The target was the TATA-box-binding protein of Cenarchaeum symbiosum.

Target sequence: MLDPRTRPRVVNVVSTSDLVQRVSAKKMAAMPCCMYDEAVYGGRCGYIKTPGMQGRVTVFISGKMISVGARSVRASFGQLHEARLHLVRNGAAGDCKIRPVVRNIVATVDAGRNVPIDRISSRMPGAVYDPGSFPGMILKGLDSCSFLVFASGKMVIAGAKSPDELRRSSFDLLTRLNNAGA

Starting antibody Fv, numbered sequentially along VH and along VL: VH: EVQLVESGGGLVKPGGSLRLSCAASGFDFSHYWMHWVRQAPGKGLEWVGMIEPLFGYTKYNEKFKSRFTISLDNSKNTLYLQMGSLRAEDTAVYYCARYDFSGSTYYFDHWGQGTTVTVSS VL: DIVMTQSPDSLAVSLGERATISCKASQSVDYEGRSAMNWYQQKPGQPPKLLIYAASDLESGIPARFSGSGSGTDFTLTISSLEPEDFATYYCQQSHRRPYTFGQGTKLEIK

This is the structural model for those sequences.
Amino acid sequence: MLDPRTRPRVVNVVSTSDLVQRVSAKKMAAMPCCMYDEAVYGGRCGYIKTPGMQGRVTVFISGKMISVGARSVRASFGQLHEARLHLVRNGAAGDCKIRPVVRNIVATVDAGRNVPIDRISSRMPGAVYDPGSFPGMILKGLDSCSFLVFASGKMVIAGAKSPDELRRSSFDLLTRLNNAGA
Amino acid sequence: EVQLVESGGGLVKPGGSLRLSCAASGFDFSHYWMHWVRQAPGKGLEWVGMIEPLFGYTKYNEKFKSRFTISLDNSKNTLYLQMGSLRAEDTAVYYCARYDFSGSTYYFDHWGQGTTVTVSS
Amino acid sequence: DIVMTQSPDSLAVSLGERATISCKASQSVDYEGRSAMNWYQQKPGQPPKLLIYAASDLESGIPARFSGSGSGTDFTLTISSLEPEDFATYYCQQSHRRPYTFGQGTKLEIK
């Protein structure tokens, strides 16, 4: 029996925000900790990575921003706030407020043992498992989540919009696997 | 408000190809499994296939597997159905549908208005 | 493939009366005490609209006069007191095994 209370480990948080203004490509090209190259994506975005960031922030000329690579919601939102401040301090954007939104939390769960996904996938409605194409089994979860389960017992939960949703989804995943013969 | 808008339908000759689009608004495609379902004139509903958006996995009704390809573009919040080697029997309204999971069961909670494909000489 | 068979193909019912539509699956659609059976309403020129999921669970915003029952292979959609907007075609659908399949439809007409 898998332990349904096994804590998932967050490996990536994607969040977004909008400056609701255009961002100066010229200023981004000149500012520190920012990579802007007109040959990349037609010059429509730059990448900010300051020393304190776990990941990076993509800033579009439209004012939209995407944070990736942070390992918590707090850190992900922190990256967006730092990018905003960096843009304002360097004159690439006017002073503004942002309202960050979580788009995707990716986490891992390790069962610590093999899981018989061949047998489980044949019993579970909705499972996607084509081992000739990909070795993992995919399930639609409760809420906005999808699950990926490998025979090794390593698992991925993706699509959660909050830490609480992630915890409920992890419990749901492990319970459903137990019921199907894990 | 959740909206699904299909486009790209039209008249095509047998053996031809067509790409349908489904643009979503009011929700993020990356959080929902998306499906194509079709309805021939005066007939019932027939499941075409699906895509899981986070890992990119697709499944098809076997009768379409060699001729139809489902894909998506998360940056545009848009689902695609590439149809090839079209036959008169593929004449139908094509719907995209959002797939949800609750109570240990799956269902199509939102549908687009559909786009019409007519395959005729 | 799981074949879904609805009866009747069409049904004429007066306003305010009860309508009952049957759906039979060629094999059980049950899993862990729940039935993967859904019901949709479709009006001419419109897409299908979800009414009932998991055999008996009413979708948000659907009037309480709609109800679903059954398990295994035998399912029923009931409209307790018909309103003018209820005249449409109704489809059952199983989500137990791919390919997902629909019944042939039941057209509900005014008597």

All the structures and binding outcomes described here were computed, and none was measured.

## Mutant 1: VL Arg98Asn

VL Arg98Asn, in CDR-L3, was predicted to be tolerated but no improvement, so the starting design stayed. The arginine had hydrogen-bonded to the backbone of target Gly126 and Ala127, and the shorter asparagine kept only the Ala127 bond. VL His96 picked up a backbone hydrogen bond to target Gly126, which may have compensated.

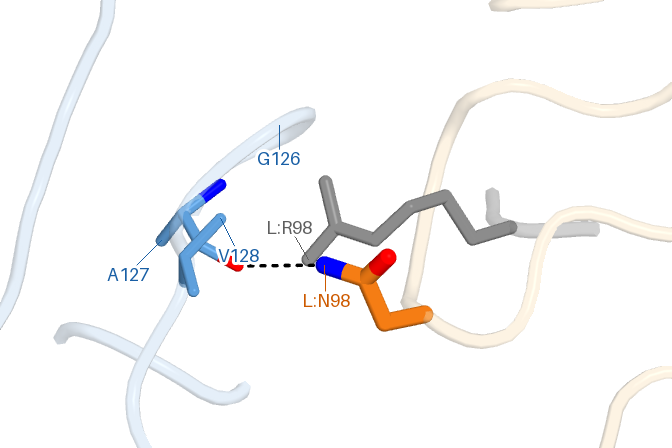
VL Arg98Asn beside target Gly126, Ala127 and Val128, with the old side chain gray, the new one orange and target residues blue. Only one of the repeated predictions is pictured each time, with dashes for its possible hydrogen bonds; the description keeps to bonds found in a majority of the models.

## Mutant 2: VH Tyr106Leu

Predicted affinity was lower with VH Tyr106Leu, and the mutant was dropped. This CDR-H3 tyrosine had lain against target Gly126 and Lys140 and hydrogen-bonded to Arg176. Leucine offers neither a broad ring nor a hydroxyl, a plausible cause, although the mutant could not be placed reliably on the target.

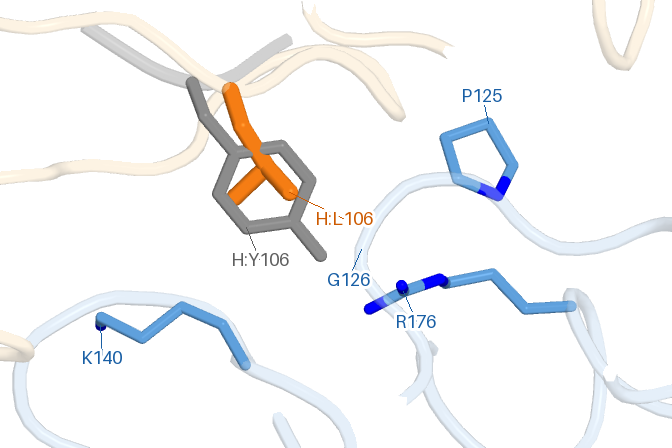
VH Tyr106Leu with target Pro125, Gly126, Lys140 and Arg176.

## Mutant 3: VH Glu52Leu

The calculation strongly disfavored VH Glu52Leu, in CDR-H2, and it was not kept. The glutamate had rested against Ile138 and hydrogen-bonded to Ser146, both on target strands. Leucine's side chain cannot make that bond, but with no trustworthy model of the complex, the contacts left the size of the penalty unexplained.

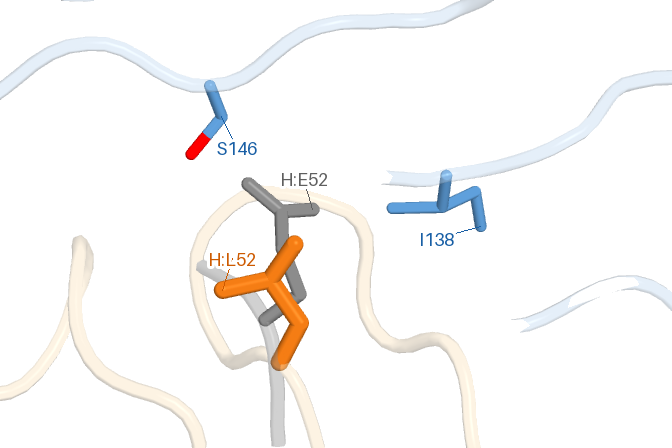
VH Glu52Leu with target Ile138 and Ser146.

## Mutant 4: VH Glu52Ile

VH Glu52Ile was computed to be highly favorable and became the best design so far. Isoleucine kept the contact with target Ile138 and gave up the Ser146 hydrogen bond, so that bond was evidently dispensable. Elsewhere, VH Tyr32 gained contacts with target Asp143 and Ser144, and VL Arg98 replaced VH Lys59 against target Val128.

Removing a charge beside a hydrophobic target residue probably helped, but leucine had done that too. The difference pointed to shape: isoleucine branches next to the backbone and may have fitted where leucine, branching farther out, could not.

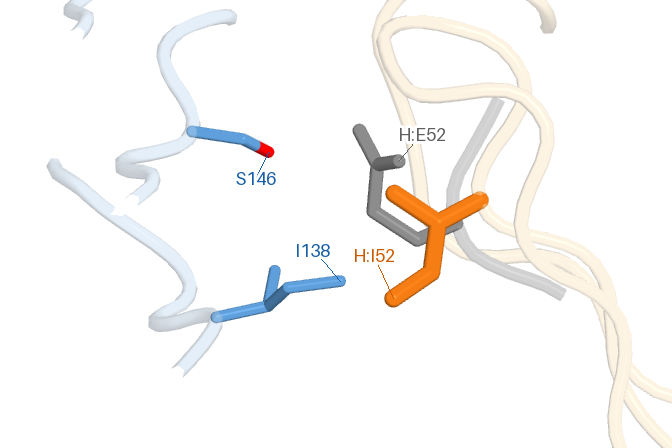
VH Glu52Ile with target Ile138 and Ser146.

## Mutant 5: VL Ala36Trp

VL Ala36Trp, in CDR-L1, left predicted affinity about the same and was not carried forward. Alanine had made no consistent target contact, whereas the indole reached target Pro125. VH Tyr106 gained a hydrogen bond to the backbone of target Lys140 while VL Arg97 lost one to that of target Ser122, so the changes may have cancelled.

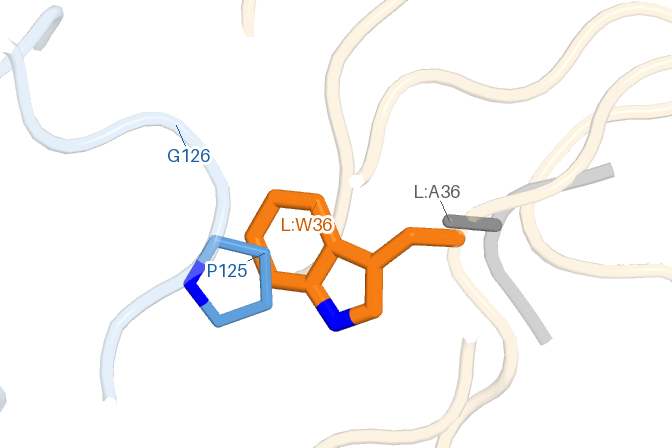
VL Ala36Trp near target Pro125 and Gly126.

## Mutant 6: VL Tyr31Asp

The calculation was indifferent to VL Tyr31Asp, also in CDR-L1, and the tyrosine stayed. Its ring had covered target Met124 and Pro125, while aspartate touched only the proline. VH Ser104 and VH Tyr106 closed in on that same proline, perhaps offsetting losses that included the salt bridge from VH Lys59 to target Asp130.

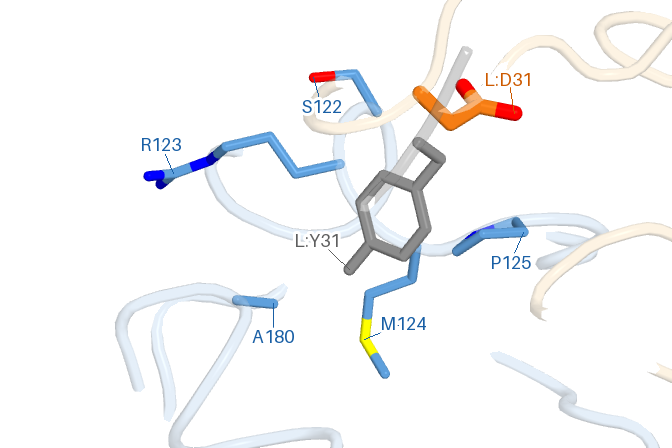
VL Tyr31Asp with target Ser122, Arg123, Met124, Pro125 and Ala180.

## Mutant 7: VL Ala36Tyr

VL Ala36Tyr was predicted to be advantageous and joined VH Glu52Ile in the best design so far. Tyrosine reached target Pro125, which alanine had not, although VH Phe101 lost contact with target Lys140. Aromatic rings often stack well on proline. Since tryptophan had reached the same residue without benefit, the smaller ring was presumably easier to accommodate.

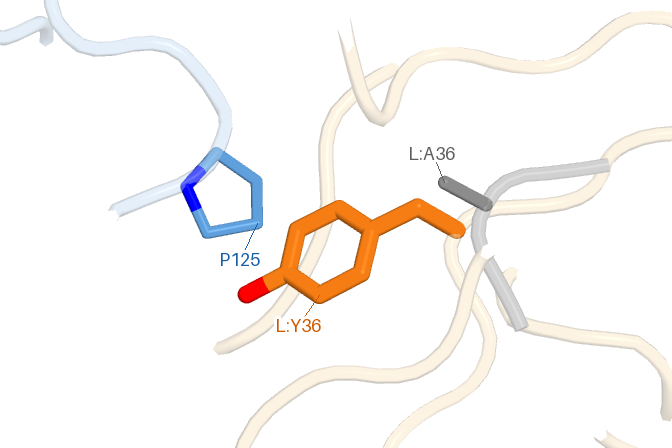
VL Ala36Tyr beside target Pro125.

## Mutant 8: VL Arg98Phe

VL Arg98Phe was computed to be roughly neutral and was set aside. Arginine had been touching target Val128 and hydrogen-bonding to the Ala127 backbone; phenylalanine lost the bond and lay against Gly126 and Val128. Target Lys140 meanwhile traded a salt bridge with VH Asp100 for packing with VH Tyr99 and VH Phe101, apparently an even exchange overall.

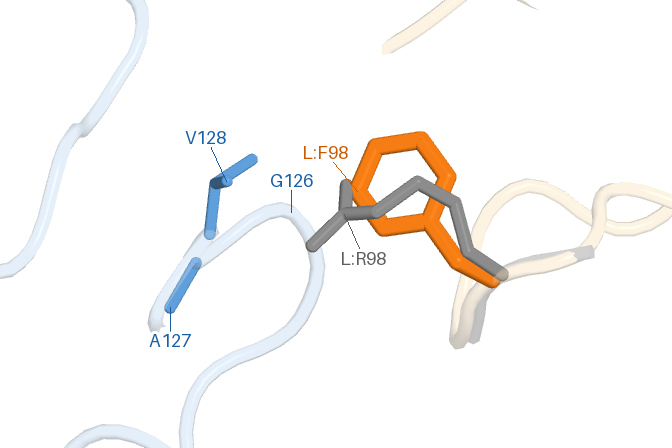
VL Arg98Phe with target Gly126, Ala127 and Val128.

## Mutant 9: VL Arg98His

With VL Arg98His, predicted affinity was slightly higher, making this the best design so far. Histidine lost the hydrogen bond to target Ala127 and only grazed Val128, so the contacts did not explain the gain. A shorter, mostly neutral side chain might have cost less to immobilize and desolvate, though asparagine and phenylalanine had brought no such benefit.

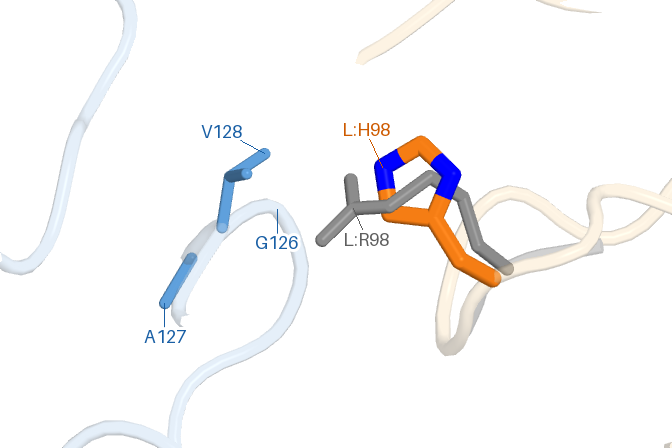
VL Arg98His with target Gly126, Ala127 and Val128.

## Mutant 10: VH Ile52Trp

VH Ile52Trp was predicted to be severely damaging, and isoleucine was retained. Isoleucine had sat against target Ile138, but with tryptophan no dependable binding arrangement emerged. The indole was probably too bulky for a site that, judging from leucine, was already selective about shape.

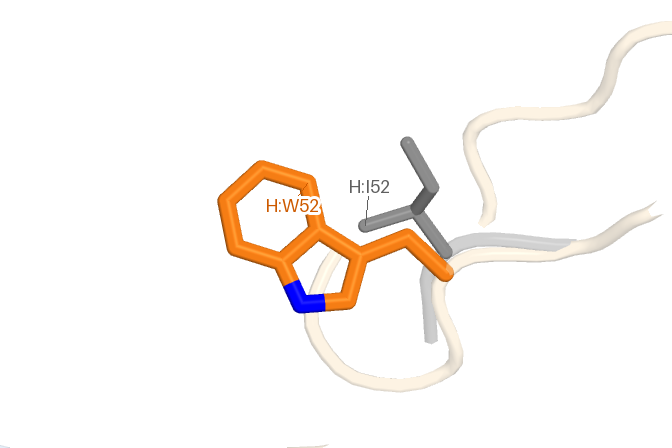
VH Ile52Trp, with the old binder laid onto the new pose and no target residue close enough to draw.

## Mutant 11: VL Tyr36Trp

The calculation disfavored VL Tyr36Trp, so tyrosine remained. Both rings contacted target Pro125. With tryptophan, VH Tyr57 lost touch with target Phe134, while VH Lys59 gained a salt bridge to target Asp130 and VH Tyr106 a hydrogen bond to the target Lys140 backbone. These shifts gave no clear cause, but the result agreed with tryptophan having been no better than alanine.

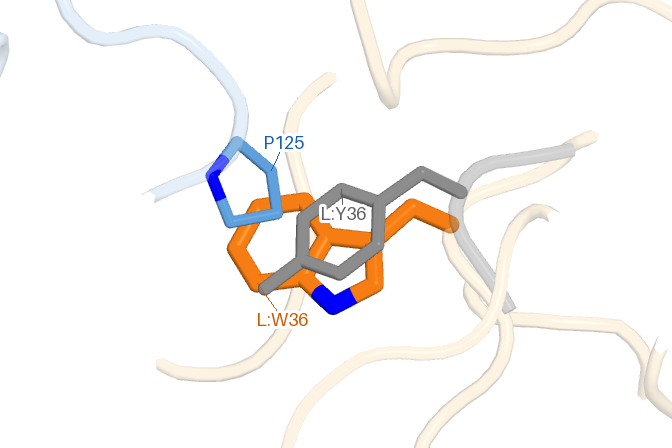
VL Tyr36Trp beside target Pro125.

## Mutant 12: VH Asp100Gln

VH Asp100Gln, in CDR-H3, was predicted to be tolerated, without a gain, and was not adopted. Both side chains merely brushed target Lys140 and Asp143. Despite some reshuffled contacts elsewhere, the negative charge seemed to contribute little in this design.

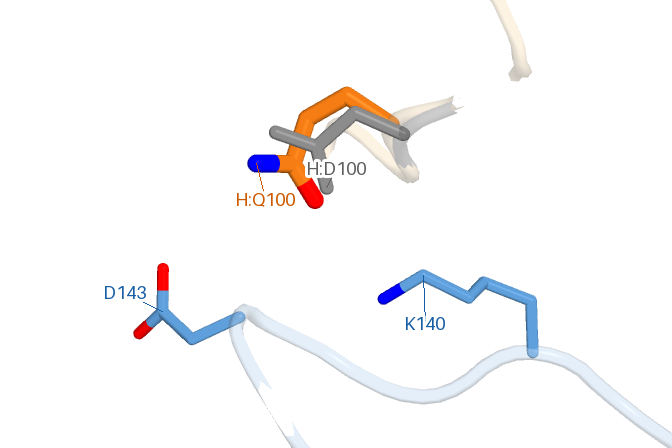
VH Asp100Gln near target Lys140 and Asp143.

## Mutant 13: VH Trp33Val + VH Phe101Glu

VH Trp33Val + VH Phe101Glu was computed to be highly unfavorable and was discarded. The CDR-H1 tryptophan had spanned target Val128, Ile138, Leu139 and Lys140 and hydrogen-bonded to Ser146. The CDR-H3 phenylalanine had pressed against target Gly141, Leu142 and Arg176.

The mutant yielded no convincing complex. Valine probably left a gap, and glutamate may have brought a charge against target Leu142, but neither substitution was tested alone.

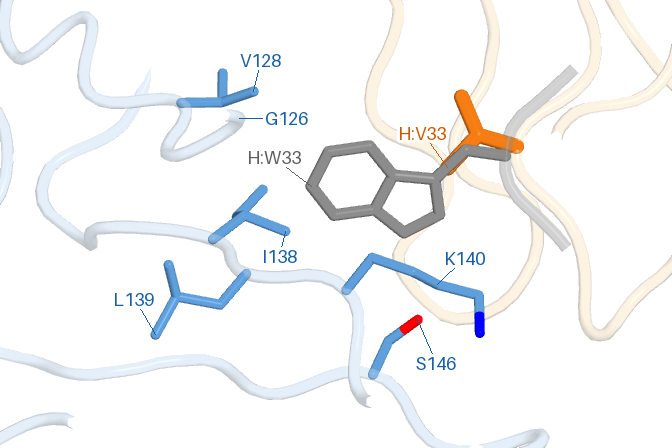
VH Trp33Val with target Gly126, Val128, Ile138, Leu139, Lys140 and Ser146.

## Mutant 14: VH Tyr57Lys + VL Tyr31Gln + VL Tyr36Phe

Predicted affinity was lower for VH Tyr57Lys + VL Tyr31Gln + VL Tyr36Phe, and none was kept. In CDR-H2, lysine preserved the tyrosine's contacts with target Phe134 and Ile138 but lost Val128 and Asp130. VL Gln31 held target Pro125 but let go of Arg123 and Met124, while VL Phe36 still met the proline.

New salt bridges from VH Asp28 to target Arg103 and Lys161 did not rescue the mutant. Reduced aromatic packing was a plausible cause, though no single substitution could be blamed.

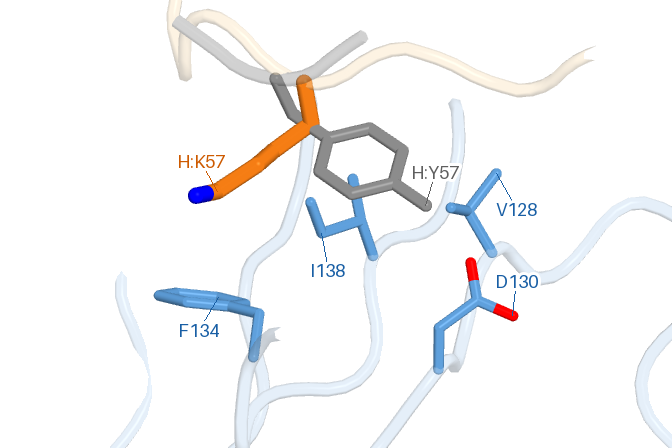
VH Tyr57Lys with target Val128, Asp130, Phe134 and Ile138.

## The final design

The best design overall carried VH Glu52Ile + VL Ala36Tyr + VL Arg98His. Its predicted affinity was far higher than that of the start, and its interface was modelled with confidence.

Final sequence: VH: EVQLVESGGGLVKPGGSLRLSCAASGFDFSHYWMHWVRQAPGKGLEWVGMIIPLFGYTKYNEKFKSRFTISLDNSKNTLYLQMGSLRAEDTAVYYCARYDFSGSTYYFDHWGQGTTVTVSS VL: DIVMTQSPDSLAVSLGERATISCKASQSVDYEGRSYMNWYQQKPGQPPKLLIYAASDLESGIPARFSGSGSGTDFTLTISSLEPEDFATYYCQQSHRHPYTFGQGTKLEIK

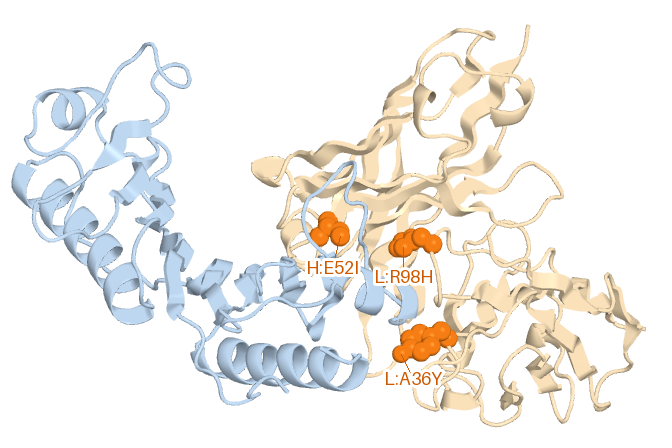
The whole final complex, with the target pale blue, the binder pale orange and side chains that differ from the start as orange spheres.

## What the target wanted

The predictions favored a largely aromatic VH surface over the target's strands and adjoining loops. VH Trp33, Phe55 and Tyr57 gathered around target Ile138, while VH Phe101 and Tyr106 reached target Arg176, and VH His31 added hydrogen bonds to the target backbone. Among these, only VH Tyr106 was tested alone. At VH position 52, the calculation preferred a compact, beta-branched hydrophobic side chain, isoleucine.

On VL, it favored tyrosine at position 36 against target Pro125 and, slightly, histidine at the permissive position 98. VL position 31 and VH position 100 each accepted a polar replacement.

The changes to avoid, by these predictions, were leucine or tryptophan at VH position 52, tryptophan in place of VL Tyr36, and stripping aromatic rings from the VH interface. Side-chain fit appeared to matter more than an added hydrogen bond or salt bridge.